Nanobody mutations at the surface of a STAS domain

The target is a STAS domain-containing protein from Flavobacteriaceae, and the sequence used here may be a single domain of it. The site comprises a strand near the N-terminus, a neighboring helix and the adjoining loops.

Target sequence: MALQISECRGVFSVHGSLHSGNAAILRQHLSAYFVPQKPIILNLGRVKSIDRQASLVLSQLHAFALRKNILLSIIGKENQEILPVMQASKTSYILSNDHF

The binder is a nanobody (VHH) with this starting sequence: AVQLQASGGGFVQPGGSLRLSCAASGFTVSTSVVGWFRQAPGKEREFVSAIGVRVRRTYYADSVKGRFTISRDNSKNTVYLQMNSLRAEDTATYYCAALRLISSSGGSRTFEFYWGQGTQVTVSS

Residues are numbered sequentially along each chain, without an antibody numbering scheme. At the start, the nanobody's CDR3 loop pairs with the target's strand through backbone hydrogen bonds to L3, I5 and E7. The target's helix, including I25, Q28 and H29, meets side chains from the CDRs and the framework.

All structures and outcomes here come from a structure prediction model and are untested by experiment. Each mutant is made from, and compared with, the best design so far, called the baseline. Mutations are always in the nanobody.

1. Y59N, in CDR2, makes predicted binding stronger. The tyrosine rests against Q28 on the target's helix, whereas the asparagine forms a hydrogen bond with it. Side-chain amides can both donate and accept hydrogen bonds, so the small polar residue may be a better partner for this glutamine than a bulky ring. The mutant becomes the baseline.

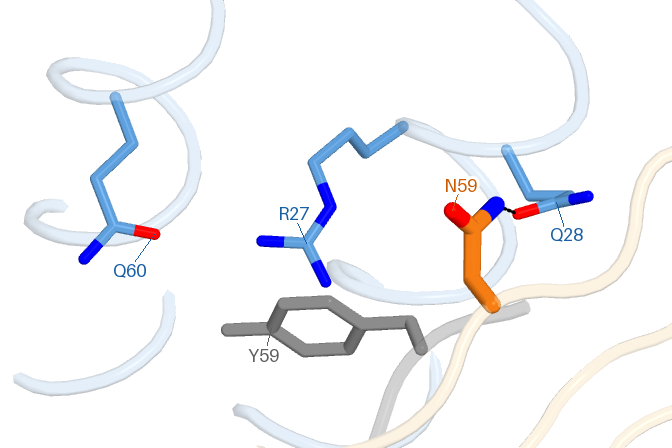
Y59N, with the old side chain in gray, the new one in orange and target residues R27, Q28 and Q60 in blue. These views use one predicted model apiece and draw its polar contacts as dashes; the discussion ignores those that don't recur across predictions.

2. With R100Y, in CDR3, predicted binding is stronger. Neither the arginine nor the tyrosine is in consistent contact with the target, so the contacts do not explain the gain. An effect on the loop's shape or charge is possible. Y100 joins N59 in the baseline.

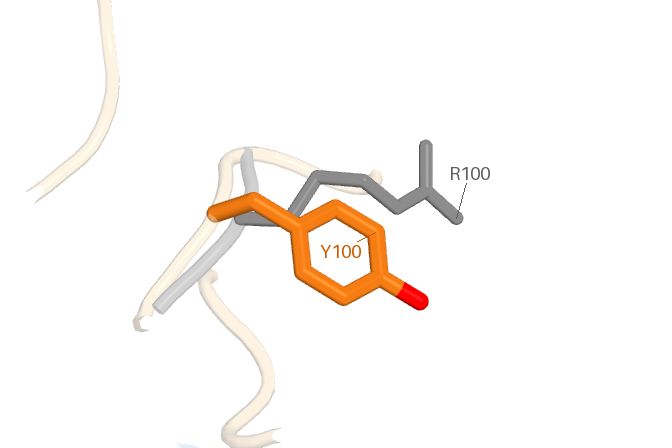
R100Y, with no target residue near enough to be drawn.

3. R109N, in CDR3, leaves predicted binding about the same. The arginine forms a salt bridge with target E7 and lies against target Y33. The asparagine trades these for a hydrogen bond to E7, and the nanobody's T110 loses its hydrogen bond to target S6. The backbone pairing with E7 persists, which suggests that it matters more here than the charge does. The baseline keeps R109.

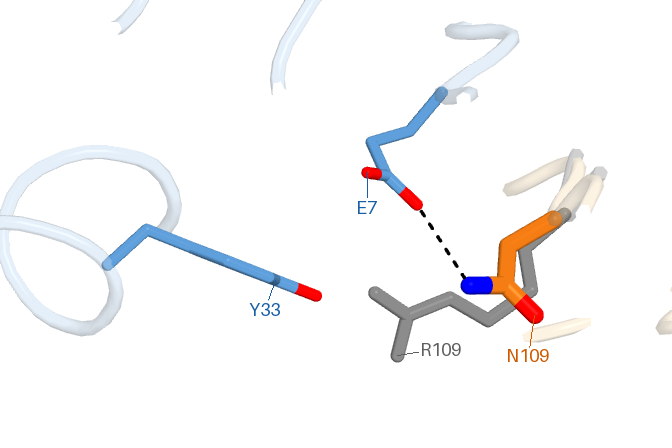
R109N beside target residues E7 and Y33.

4. The CDR3 mutation F111Y has little effect on predicted binding. Both residues pair with the backbone of target I5 and set their ring against target H29, bridging strand and helix. The added hydroxyl appears to be accommodated without contributing anything, and F111 stays.

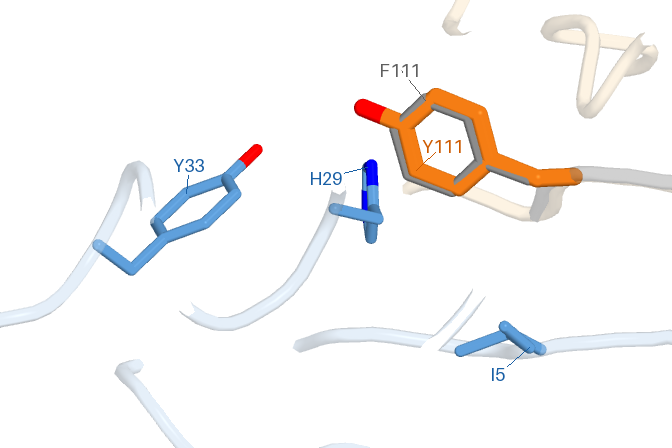
F111Y with target residues I5, H29 and Y33.

5. After T58Y, in CDR2, predicted binding is essentially unchanged. The threonine only grazes target Q28, and the much larger tyrosine does no more. This side chain is probably poorly placed to reach the helix. The mutation is not carried forward.

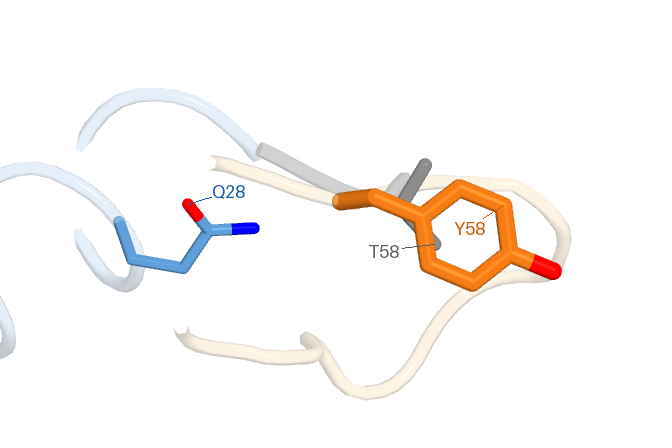
T58Y near target residue Q28.

6. G107I, in CDR3, gives predicted binding similar to the baseline's. The glycine makes only glancing contact with target E7, C8 and R9, while the isoleucine settles against C8 and R9, where the strand ends. Extra nonpolar contact at this edge of the site seems to be worth little, and G107 remains.

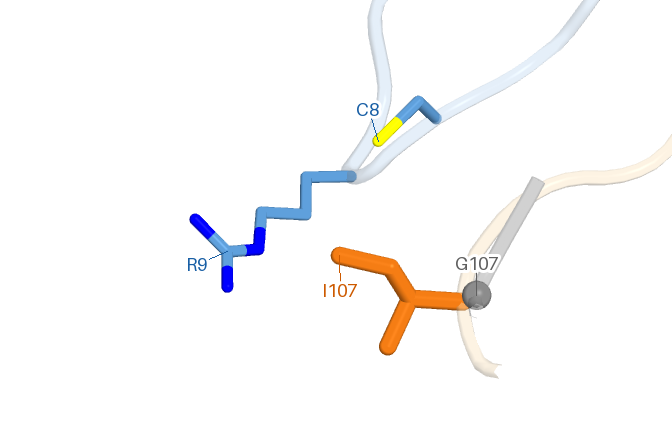
G107I alongside target residues C8 and R9.

7. L99F, near the start of CDR3, weakens predicted binding. The leucine sits between the target's strand and helix, touching I5, I25 and H29. The phenylalanine keeps these neighbors and also reaches target L3 and L26, and the nanobody's F111 now presses on target I5. A wider set of contacts need not mean a better fit: the rigid ring may crowd a space that leucine already fills. L99 is retained.

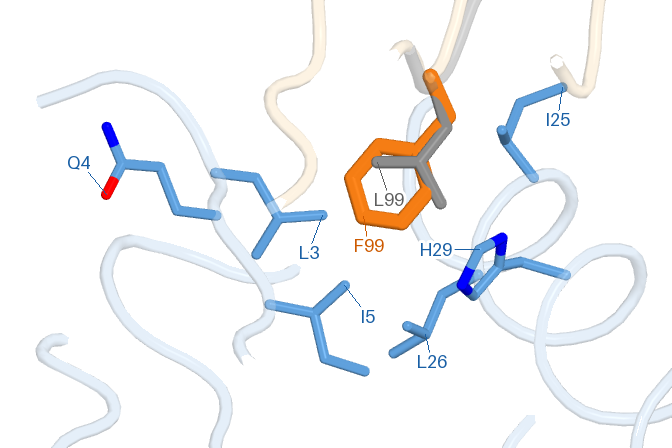
L99F among target residues L3, Q4, I5, I25, L26 and H29.

8. For F111G, in CDR3, predicted binding is far weaker. The phenylalanine pairs with the backbone of target I5 and leans on target H29, but the mutant cannot be placed reliably on the target, so its contacts are unknown. Glycine removes the ring and makes the backbone more flexible, and either change could undermine the strand pairing. Since tyrosine is tolerated, an aromatic ring here probably acts as an anchor. The baseline keeps F111.

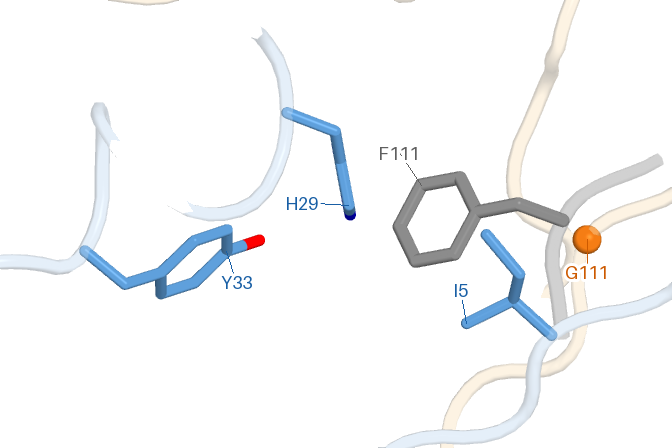
F111G, shown with target residues I5, H29 and Y33.

9. R57L, in CDR2, makes no appreciable difference to predicted binding. The leucine preserves the hydrogen bond from this position's backbone to target Q28 but loses the arginine's bond to the backbone of target S31. That bond apparently adds little, perhaps because water can satisfy the same groups. R57 stays in place.

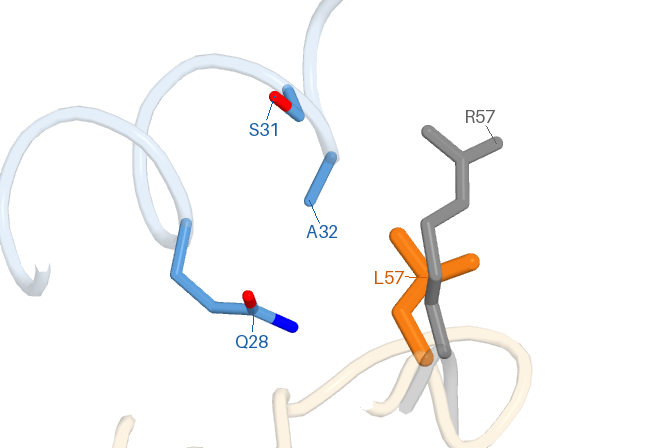
R57L next to target residues Q28, S31 and A32.

10. With the CDR3 mutation L99Y, predicted binding becomes much weaker. The tyrosine touches the same target residues as the leucine, I5, I25 and H29, so the contacts alone do not account for the loss. A plausible reading is that it combines the bulk of phenylalanine with a hydroxyl that is costly to bury in a largely nonpolar space. The mutant is set aside.

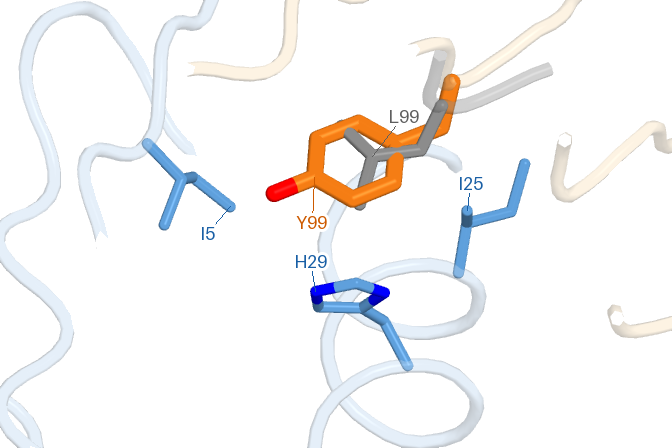
L99Y with target residues I5, I25 and H29.

11. G52V, in CDR2, makes predicted binding far stronger. The glycine hardly reaches target Q28, whereas the valine fits against both Q28 and A32, a turn apart on the helix. Elsewhere in the nanobody, S108 gains a hydrogen bond to the backbone of target E7, while V33 loses its contact with Q28 and R57 its backbone hydrogen bond to that residue. The compact, branched side chain probably fills a gap against the helix, outweighing those losses. V52 enters the baseline alongside N59 and Y100.

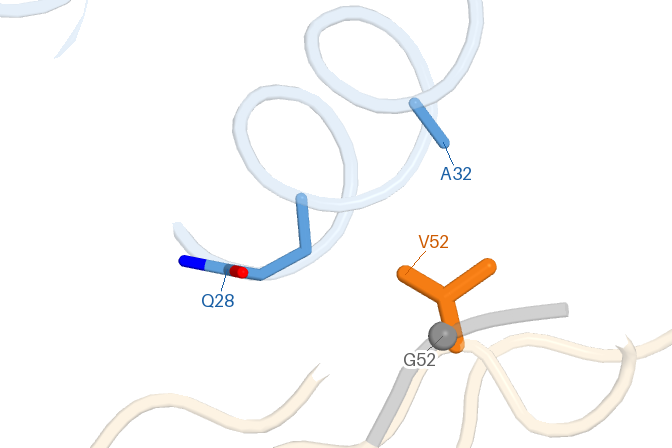
G52V beside target residues Q28 and A32.

12. E112Q, in CDR3, leaves predicted binding roughly where it is. The glutamate touches target A2 and Q4 and is hydrogen-bonded to Q4. The glutamine gives up the packing but keeps a bond to Q4 and adds another to the backbone of target L3. The negative charge therefore seems dispensable, though removing it brings no advantage, and E112 is kept.

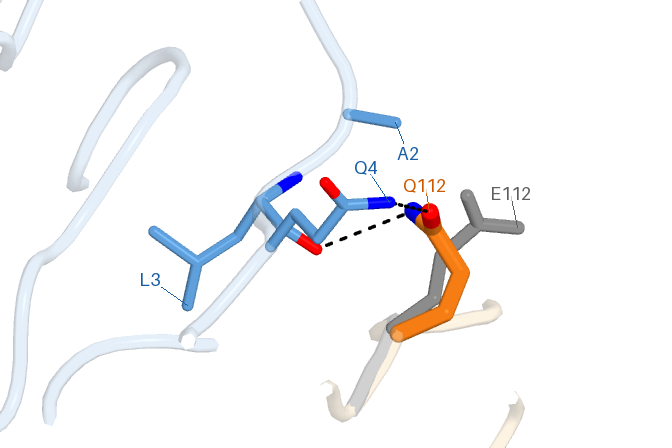
E112Q with target residues A2, L3 and Q4.

13. The CDR3 mutant T110Y is about level with the baseline in predicted binding. The threonine touches target Q4 and forms a hydrogen bond with target S6, while the tyrosine simply lies against S6. Its neighbors adjust: F111 gains side-chain contact with target I5, S108 loses its bond to target E7, and E112 loses contact with target A2. These changes appear to be minor or to cancel out. The baseline retains T110.

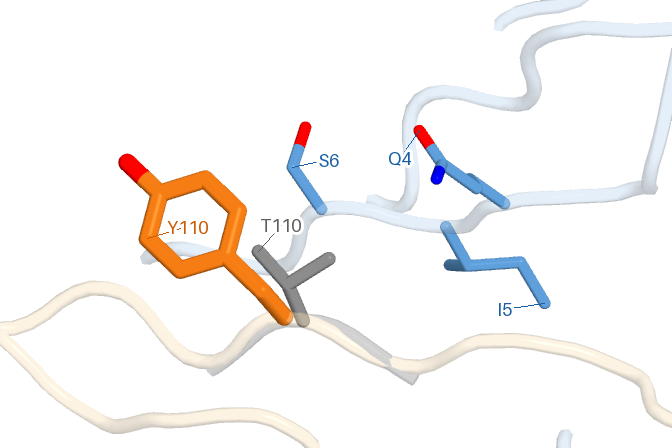
T110Y alongside target residues Q4, I5 and S6.

14. L99Y, now made in the baseline that carries V52, gives far weaker predicted binding. Compared with the leucine, the tyrosine keeps target I5 and I25, loses H29, and reaches L3, N22 and L26, forming a hydrogen bond to the backbone of N22. Even with a polar partner it fares poorly, which supports the inference that an aromatic ring is the wrong size or shape for this space. L99 stays.

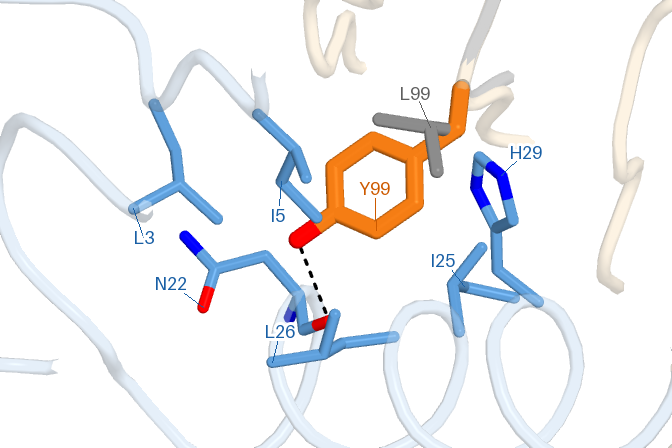
L99Y among target residues L3, I5, N22, I25, L26 and H29.

15. With V29I, in CDR1, predicted binding hardly changes. Neither the valine nor the slightly larger isoleucine maintains contact with the target. The nanobody's R109 loses its contact with target Y33 at no evident cost, in keeping with the result for R109N. The mutation is not adopted.

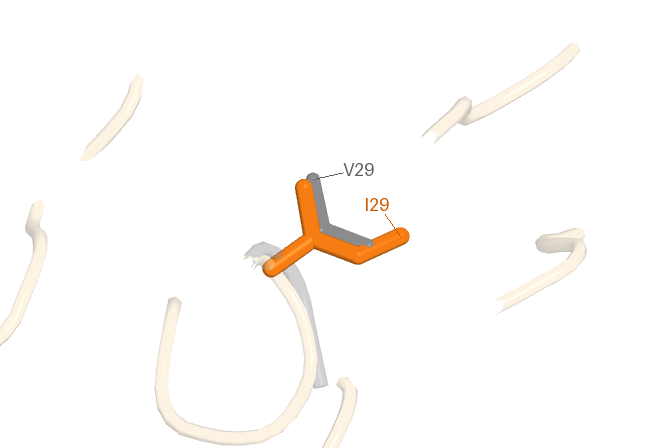
V29I, with no target residue close enough to appear.

16. V52F, in CDR2, greatly weakens predicted binding. Like the valine, the phenylalanine touches target Q28 and A32, and it extends to H29 as well. Taken together, the variants at this position suggest a gap of limited size, which glycine leaves empty, valine fills and phenylalanine overfills. V52 is retained.

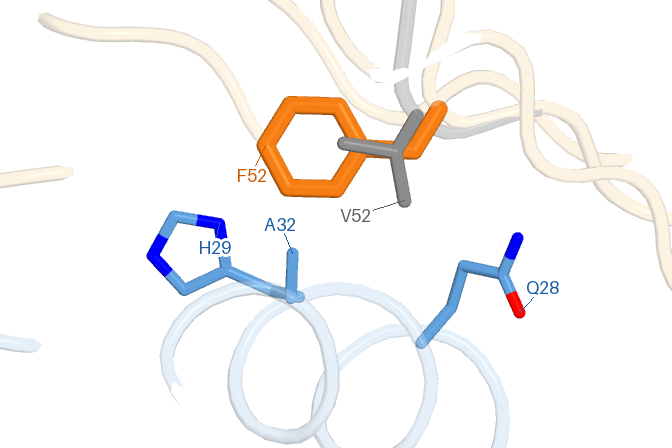
V52F next to target residues Q28, H29 and A32.

The best design is mutant 11, which carries Y59N, R100Y and G52V. Its predicted binding is far stronger than that of the starting nanobody, and its interface is modelled with confidence.

Final sequence: AVQLQASGGGFVQPGGSLRLSCAASGFTVSTSVVGWFRQAPGKEREFVSAIVVRVRRTNYADSVKGRFTISRDNSKNTVYLQMNSLRAEDTATYYCAALYLISSSGGSRTFEFYWGQGTQVTVSS

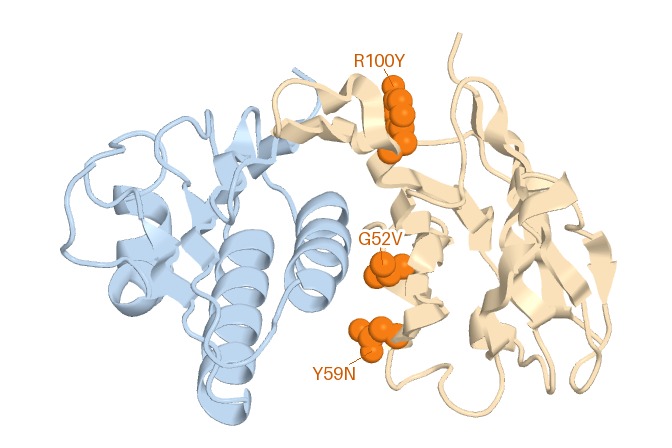
The whole final complex, with the target in pale blue, the nanobody in pale orange and the side chains changed by G52V, Y59N and R100Y as orange spheres.

The predictions favor a binder that holds the target's strand by its backbone and fits the helix with side chains of closely matched size. Along the strand, the nanobody's R109, F111 and F113 pair with target E7, I5 and L3. Position 111 favors an aromatic ring, phenylalanine or tyrosine, against target H29, whereas positions 109, 110 and 112 each tolerate the substitution tried.

Toward the helix, the favored nanobody residues are a leucine at 99 among target I5, I25 and H29, a valine at 52 against target Q28 and A32, and an asparagine at 59, which in the final model touches Q28 without its earlier hydrogen bond. Tyrosine is preferred to arginine at 100, for reasons the contacts do not reveal. The nanobody's V33, F37, F47, A50 and W115 also cover the helix, but like F113 they are not varied here.

The changes to avoid are aromatic rings at 52 and 99 and glycine at 52 and 111. Added bulk at the margins, as at 58 and 107, brings no gain in predicted binding.